Client: The target is an HTH cro/C1-type domain-containing protein from Pseudomonadota: MAKPSTRTYSRYSRDAARLLGLMIRTARIERKLTVEELAERAGVSRGLVYRAEEGDMGCAIGAVFELANIVGVPLFTPDQALMTLHTANAEKTLSLMPRSVYHSKKVINDDF

The starting antibody Fv, with heavy (HC) and light (LC) chains each numbered sequentially, is: VH: EVQLQESGPSLVKPSQTLSLTCSVTGDVKTIDEISWIRKFPGNKLEYMGYIDTKSKASYHPSLKSRISITRDTSKNQYYLQLNSVTTEDTATYYCASDNTIVWGAGTTVTVSS VL: DIVLTQSPATLSVTPGDSVSLSCRASQSVDDELHWYQQKSHESPRLLIKYANQLVSGIPSRFSGSGSGTDFTLSINSVETEDFGMYFCQQIKSSPWTFGGGTKLEIK

Here is the predicted structure of the unmutated complex.
Amino acid sequence: MAKPSTRTYSRYSRDAARLLGLMIRTARIERKLTVEELAERAGVSRGLVYRAEEGDMGCAIGAVFELANIVGVPLFTPDQALMTLHTANAEKTLSLMPRSVYHSKKVINDDF
Amino acid sequence: EVQLQESGPSLVKPSQTLSLTCSVTGDVKTIDEISWIRKFPGNKLEYMGYIDTKSKASYHPSLKSRISITRDTSKNQYYLQLNSVTTEDTATYYCASDNTIVWGAGTTVTVSS
Amino acid sequence: DIVLTQSPATLSVTPGDSVSLSCRASQSVDDELHWYQQKSHESPRLLIKYANQLVSGIPSRFSGSGSGTDFTLSINSVETEDFGMYFCQQIKSSPWTFGGGTKLEIK
Repeated sequence: MAKPSTRTYSRYSRDAARLLGLMIRTARIERKLTVEELAERAGVSRGLVYRAEEGDMGCAIGAVFELANIVGVPLFTPDQALMTLHTANAEKTLSLMPRSVYHSKKVINDDF
Repeated sequence: EVQLQESGPSLVKPSQTLSLTCSVTGDVKTIDEISWIRKFPGNKLEYMGYIDTKSKASYHPSLKSRISITRDTSKNQYYLQLNSVTTEDTATYYCASDNTIVWGAGTTVTVSS
Repeated sequence: DIVLTQSPATLSVTPGDSVSLSCRASQSVDDELHWYQQKSHESPRLLIKYANQLVSGIPSRFSGSGSGTDFTLSINSVETEDFGMYFCQQIKSSPWTFGGGTKLEIK
């Protein structure tokens, strides 16, 4: 059968987006925010709020993160101070690593 | 999942007020917004406005002077009023939930003398 | 208001043909565009959301493509139940607007 022209994702990735969307929706309702009020705070359309809460894989990551932040859904850390610390640690880790990966002469296709 | 059903008169005279009801059943607490959309005889669709869980309504600018969308939370009913109708308001009227994913069956209203 | 222009207004085809329906927006709507089917005496039915995402339960012969201002709904091997009206809708900017529709009819 011919596949749709849409992008495909693994089940785990779809479930992660779905879960994040549900968490955003739950937090919004708990804070007694309407879709319009959240959209206004985030500087996005009402349509984008609906899309993010559905777990749509096509939402821009920055928009989804902003919605999560506004409603208090933790992403990687529970607050700004920890986010800043972990970012600095990650940058330091990268600075201690080789600047580039030596290129393999063979094709890398799903071996990892 | 929710079900929506529009009701109201099928005939309204010019200059009168068109009043329609959208009755909602099923998972009614999952609804964030109820919208009203109409389809004119030439198959043109117009998004008329919506109302949210705080009973705040927002309207298409071209209708703002004569439209009212309200709700009764105890009855899970949503209402459309359109004042001073003309024959150009003849259309099939739909209510829809949230991001227009679930639509009612529609009700046809004719404005005629 | 963002104007959506659908073309052709009417498309006459034989079952088994493959067709493409166009929706053009007056300004970018990114990928925030839906496609609906409406058969006689029925309410609109969502087919494609966000330009290219097939809705659960919709046959795989339907697909959507495009972004920005130019969008296409494709039907691979039209079946007799596919005849009817097709509308695009943008949800990028208020007020949300619909295209004028394309009638898909039997040749």

Consultant: All structures and outcomes here are computed predictions, with nothing measured in a lab.

Client: The first step changes LC serine 94 to tyrosine in CDR-L3, where it grazes target Arg46. Does the variant retain, exceed or fall short of the starting design's binding?

Consultant: It is predicted to fall far short. Tyrosine also only grazes Arg46, and LC Asn52 gains contact with target Ser5, so the contacts don't explain the loss.

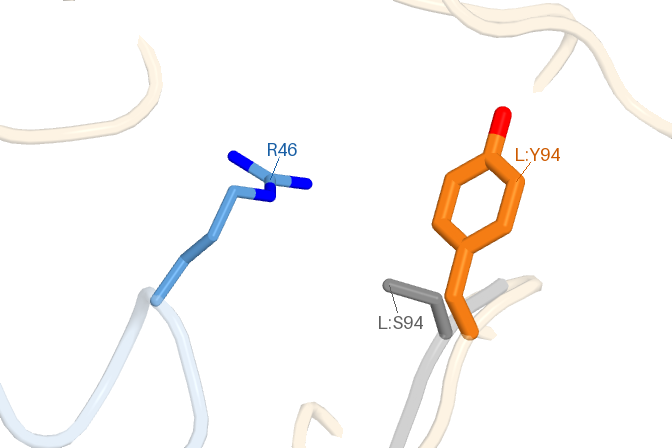
LC serine 94 to tyrosine beside target Arg46, with the old side chain gray, the new orange and the target blue. Only one of the repeated predictions is pictured each time, with dashes for its possible hydrogen bonds; only those that persist from model to model count as bonds in the text.

Client: HC asparagine 99 to valine comes with LC lysine 49 to asparagine and LC tyrosine 50 to aspartate. The originals respectively touch target Tyr50, pair with Glu54, and rest against Arg51 and Asp56. Does binding go down?

Consultant: Yes, predicted binding drops steeply. Valine keeps its contact and aspartate pairs with target Arg51, but the Glu54 salt bridge disappears and aspartate sits near target Asp56. Lost attraction and new repulsion may both contribute.

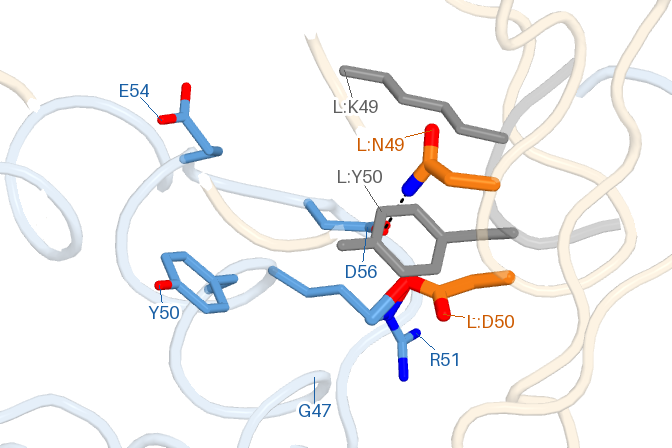
LC tyrosine 50 to aspartate and lysine 49 to asparagine, near target Arg51, Glu54 and Asp56.

Client: Is LC tryptophan 96 to phenylalanine, where the ring lies against target Arg46, an improvement?

Consultant: No, a predicted setback. Phenylalanine still meets Arg46, but HC Lys56 and Asp98 lose their contacts with target Glu36 and Tyr50.

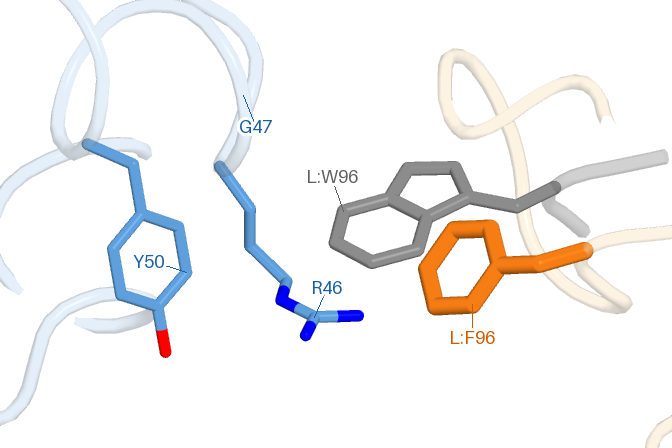
LC tryptophan 96 to phenylalanine, near target Arg46.

Client: Does LC tryptophan 96 to tyrosine, at that same arginine, enhance binding?

Consultant: No, it reduces predicted binding, despite a new hydrogen bond to target Arg46. Both smaller rings lose, suggesting that arginine's flat, charged end prefers tryptophan's broad face.

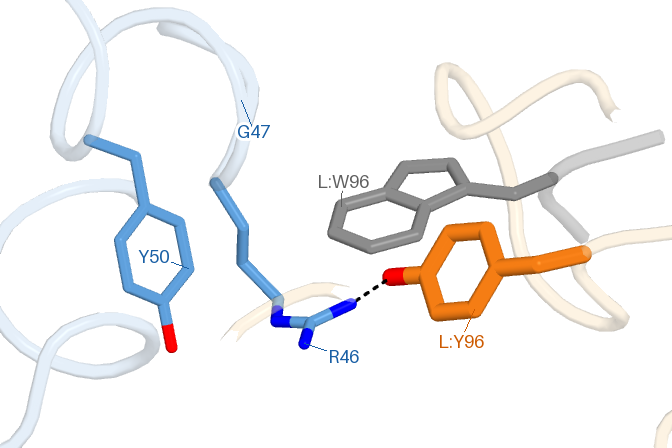
LC tryptophan 96 to tyrosine, near target Arg46.

Client: Take HC aspartate 98 to glycine, LC glutamate 32 to arginine and LC leucine 54 to phenylalanine. The aspartate touches target Tyr50, the glutamate skims target Ser45, Gly47, Leu48 and Arg51, and the leucine has no lasting contact. How does binding compare?

Consultant: It is predicted to fall far short of the parent sequence, with no reliable placement. Arginine near target Arg51 could be repelled, but no substitution is isolated.

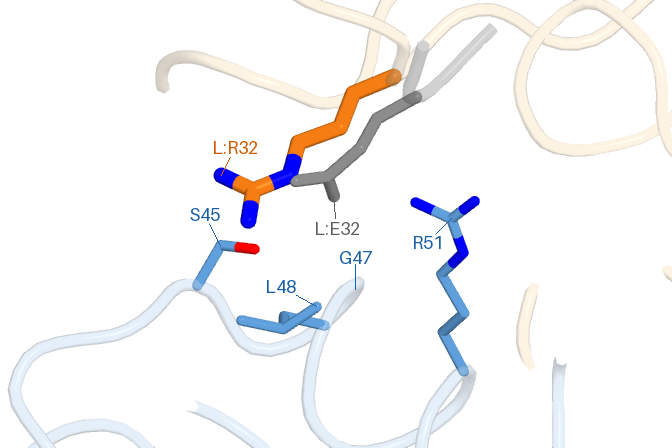
LC glutamate 32 to arginine, overlaid on the parent pose near target Ser45 and Arg51.

Client: Next are HC lysine 54 to arginine, HC serine 58 to glycine and LC tyrosine 50 to leucine. On the target, the lysine holds Glu37, Thr34 and the Lys32 backbone, the serine brushes Glu36, and the tyrosine covers Arg51 and Asp56. Does binding drop?

Consultant: Yes, sharply, in the prediction. The complex is too uncertain to show which change matters.

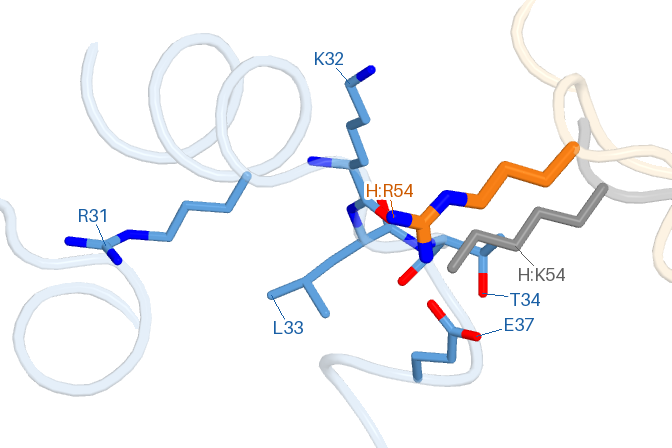
HC lysine 54 to arginine, overlaid on the parent pose near target Lys32, Thr34 and Glu37.

Client: Consider HC asparagine 99 to serine, LC tyrosine 50 to tryptophan and LC asparagine 52 to histidine. Their target contacts are Tyr50, Arg51 with Asp56, and Thr6, respectively. Is this an improvement?

Consultant: Yes, a predicted improvement, and all three enter the parent sequence. Serine keeps its contact, histidine only brushes the target, and LC Gln53 loses its hydrogen bond to target Asp56. Tryptophan spreads from CDR-L2 across target Tyr50, Arg51, Glu54 and Asp56. That wider coverage may help, though the credit cannot be separated.

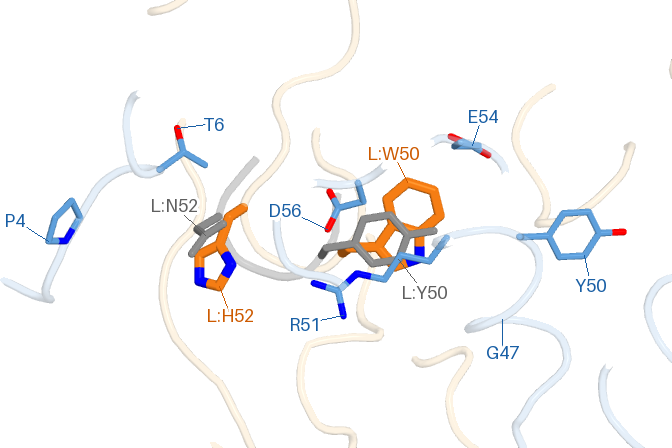
LC tyrosine 50 to tryptophan and asparagine 52 to histidine, near target Thr6, Arg51, Glu54 and Asp56.

Client: Now come HC aspartate 32 to threonine, HC serine 99 to isoleucine and LC isoleucine 91 to serine. The aspartate forms salt bridges with target Arg25 and Arg28, while the others touch target Tyr50 and Gly47. Is binding enhanced?

Consultant: No, modelled binding is greatly reduced. Isoleucine still meets target Tyr50, but both salt bridges vanish and the Gly47 contact loosens. Either loss could matter.

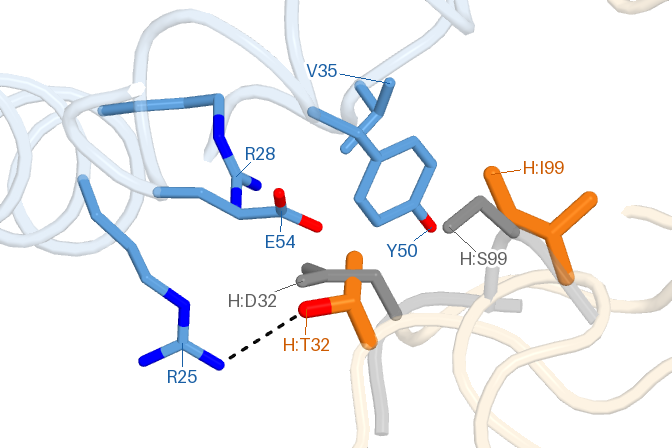
HC aspartate 32 to threonine and serine 99 to isoleucine, near target Arg25, Arg28 and Tyr50.

Client: LC aspartate 31 to tyrosine replaces the CDR-L1 salt bridge partner of target Arg51. Does it match, exceed or trail the parent sequence?

Consultant: It trails far behind in predicted binding, and no dependable complex emerges. The negative charge is probably important here.

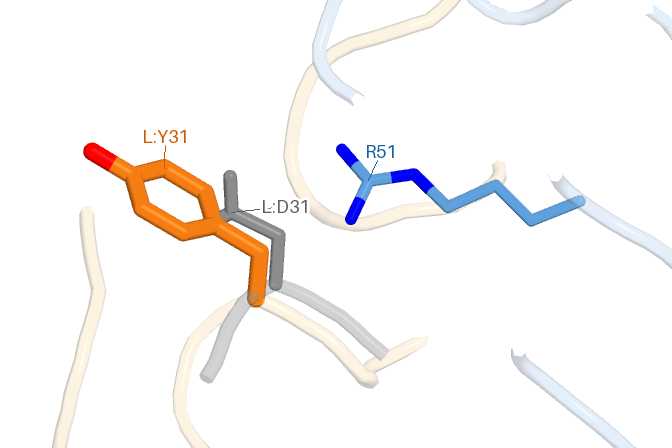
LC aspartate 31 to tyrosine, overlaid on the parent pose near target Arg51.

Client: On HC, take aspartate 32 to tyrosine, threonine 53 to asparagine and serine 99 to tyrosine. The originals respectively hold target Arg25 and Arg28, brush Thr34 and touch Tyr50. Does binding decline?

Consultant: Yes, predicted binding declines greatly. HC Tyr32 hydrogen-bonds to target Glu53 but cannot replace the salt bridges. HC Tyr99 reaches target Arg46, Gly47 and Tyr50, while HC Glu33 loses hold of that tyrosine. Lost charge and crowding are both plausible causes.

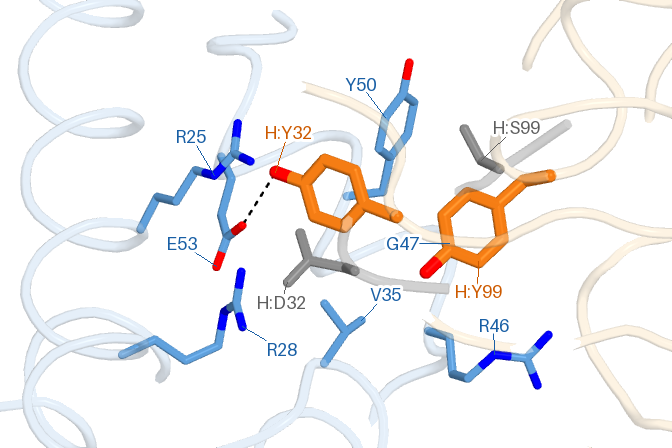
HC aspartate 32 and serine 99 to tyrosine, near target Arg25, Arg46, Tyr50 and Glu53.

Client: HC aspartate 98 to arginine and serine 99 to asparagine alter CDR-H3 where it meets target Tyr50. LC glutamate 32 to isoleucine joins them, at a residue now hydrogen-bonded to target Ser45. Is that better?

Consultant: No, a large predicted setback, without a trustworthy pose. Removing two acids near an arginine-rich surface may be responsible.

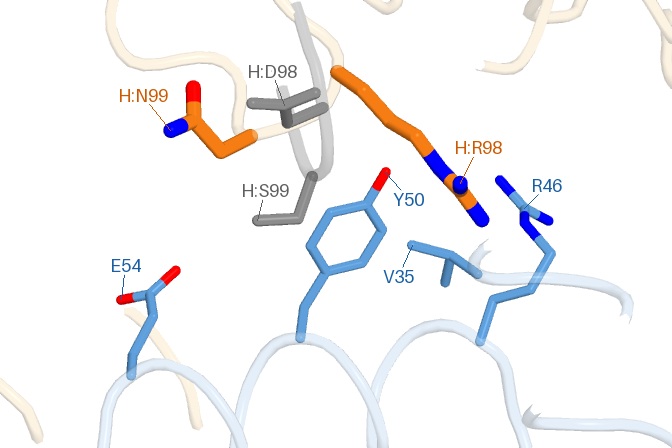
HC aspartate 98 to arginine and serine 99 to asparagine, overlaid on the parent pose near target Arg46 and Tyr50.

Client: Does LC isoleucine 91 to proline, where CDR-L3 rests on target Gly47, enhance binding?

Consultant: No, it lowers computed binding. Proline scarcely reaches Gly47. Isoleucine probably fills the space beside the glycine better.

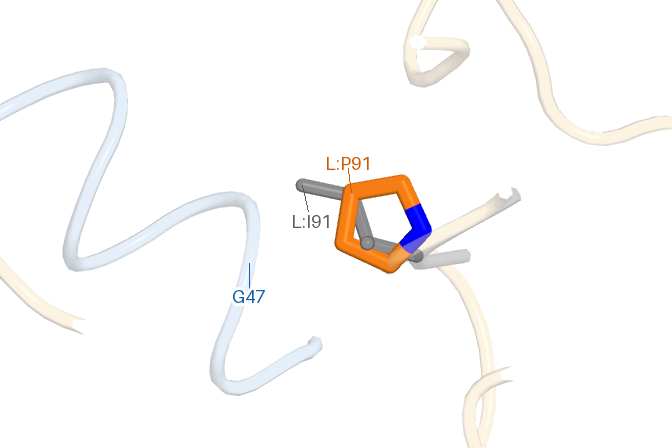
LC isoleucine 91 to proline, near target Gly47.

Client: This step combines HC serine 58 to arginine, LC histidine 52 to tryptophan and LC lysine 92 to arginine. The originals only skim the target, at Glu36, Pro4 with Thr6, and Ser45. How does binding compare?

Consultant: It is predicted to fall short. HC Arg58 pairs with target Glu36, and tryptophan reaches target Arg7, Tyr9 and Met57. However, HC Lys56 loses Glu36 and LC Ile91 loses target Gly47, so the new contacts may come at the expense of better ones.

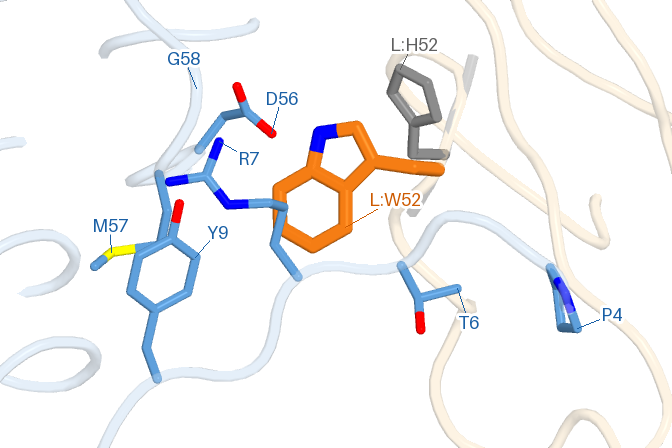
LC histidine 52 to tryptophan, near target Arg7, Tyr9 and Met57.

Client: With HC aspartate 32 to tryptophan alone, at the salt bridges to target Arg25 and Arg28, does binding go down?

Consultant: Yes, a long way, by prediction. Tryptophan finds no stable contact. Together with the threonine and tyrosine variants, this suggests the arginine pair wants a compact acid.

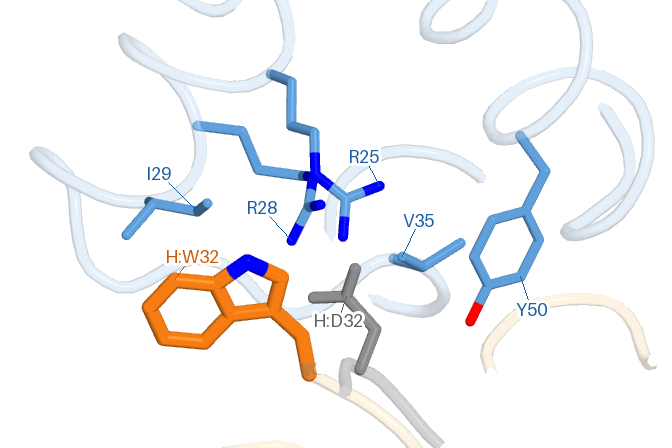
HC aspartate 32 to tryptophan, near target Arg25 and Arg28.

Client: Consider HC glutamate 33 to tyrosine, HC lysine 56 to arginine and LC tryptophan 50 to glutamine. On the target, the glutamate holds Arg46 and Tyr50, the lysine pairs with Glu36, and the tryptophan covers the Arg51 patch. Is this an improvement?

Consultant: No, it is predicted to be far worse. With no credible pose, the cause stays unresolved.

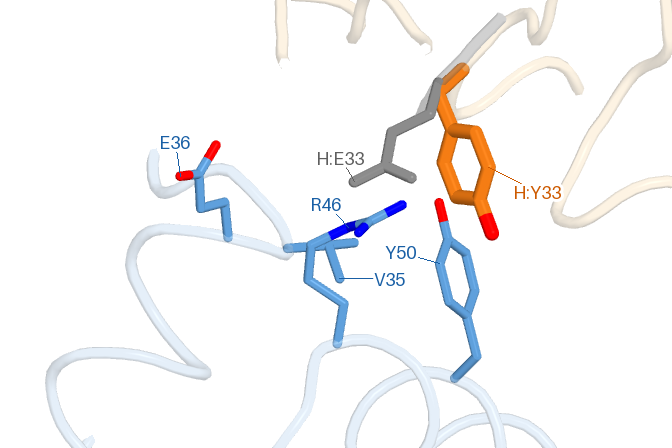
HC glutamate 33 to tyrosine, overlaid on the parent pose near target Arg46 and Tyr50.

Client: Does HC serine 58 to threonine, where CDR-H2 brushes target Glu36, enhance binding?

Consultant: No, predicted binding is essentially unaltered. Threonine makes the same marginal contact, and the parent sequence keeps serine.

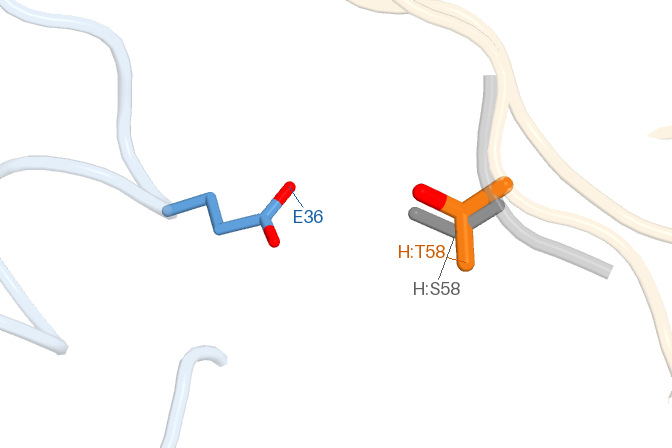
HC serine 58 to threonine, near target Glu36.

Client: Does HC serine 99 to histidine, against target Tyr50, retain, exceed or fall short of the parent sequence's binding?

Consultant: It is predicted to exceed it, and is carried forward. Histidine keeps that contact while touching and hydrogen-bonding to target Glu54, which likely explains the gain.

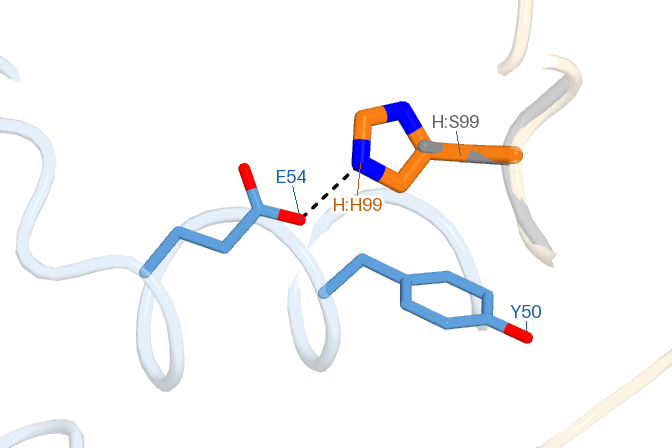
HC serine 99 to histidine, near target Tyr50 and Glu54.

Client: Which design is best overall?

Consultant: The one with HC His99, LC Trp50 and LC His52, which has a confidently modelled interface and is predicted to outperform the start: VH: EVQLQESGPSLVKPSQTLSLTCSVTGDVKTIDEISWIRKFPGNKLEYMGYIDTKSKASYHPSLKSRISITRDTSKNQYYLQLNSVTTEDTATYYCASDHTIVWGAGTTVTVSS VL: DIVLTQSPATLSVTPGDSVSLSCRASQSVDDELHWYQQKSHESPRLLIKWAHQLVSGIPSRFSGSGSGTDFTLSINSVETEDFGMYFCQQIKSSPWTFGGGTKLEIK

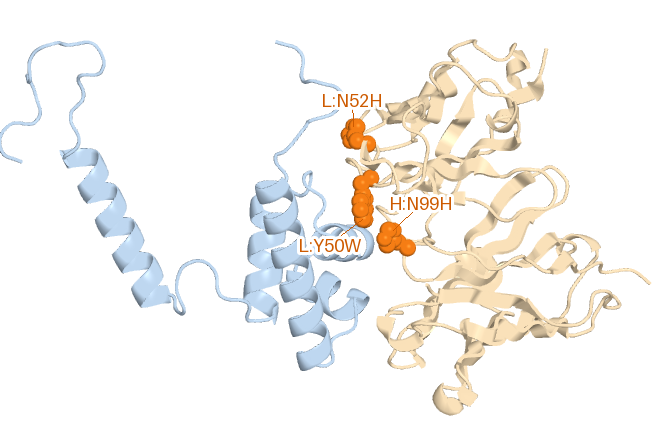
The final complex, with the target pale blue, the binder pale orange and changed side chains as orange spheres.

Client: What does this target want from a binder?

Consultant: The predictions favor acids facing its arginines: HC Asp32 at Arg25 and Arg28, LC Asp31 at Arg51 and, with less direct support, HC Glu33 at Arg46. They favor broad rings, with LC Trp96 on target Arg46 and probably LC Trp50 over target Arg51. Histidine suits HC 99, reaching target Tyr50 and Glu54, and isoleucine suits LC 91 beside target Gly47.

On evidence from combined substitutions only, they also favor keeping the acids HC Asp98 and LC Glu32, and keeping HC Lys54, HC Lys56 and LC Lys49 opposite the target's glutamates. They argue against removing those acids, shrinking LC Trp96, placing tyrosine at LC 94, or trading established contacts for new ones at the rim.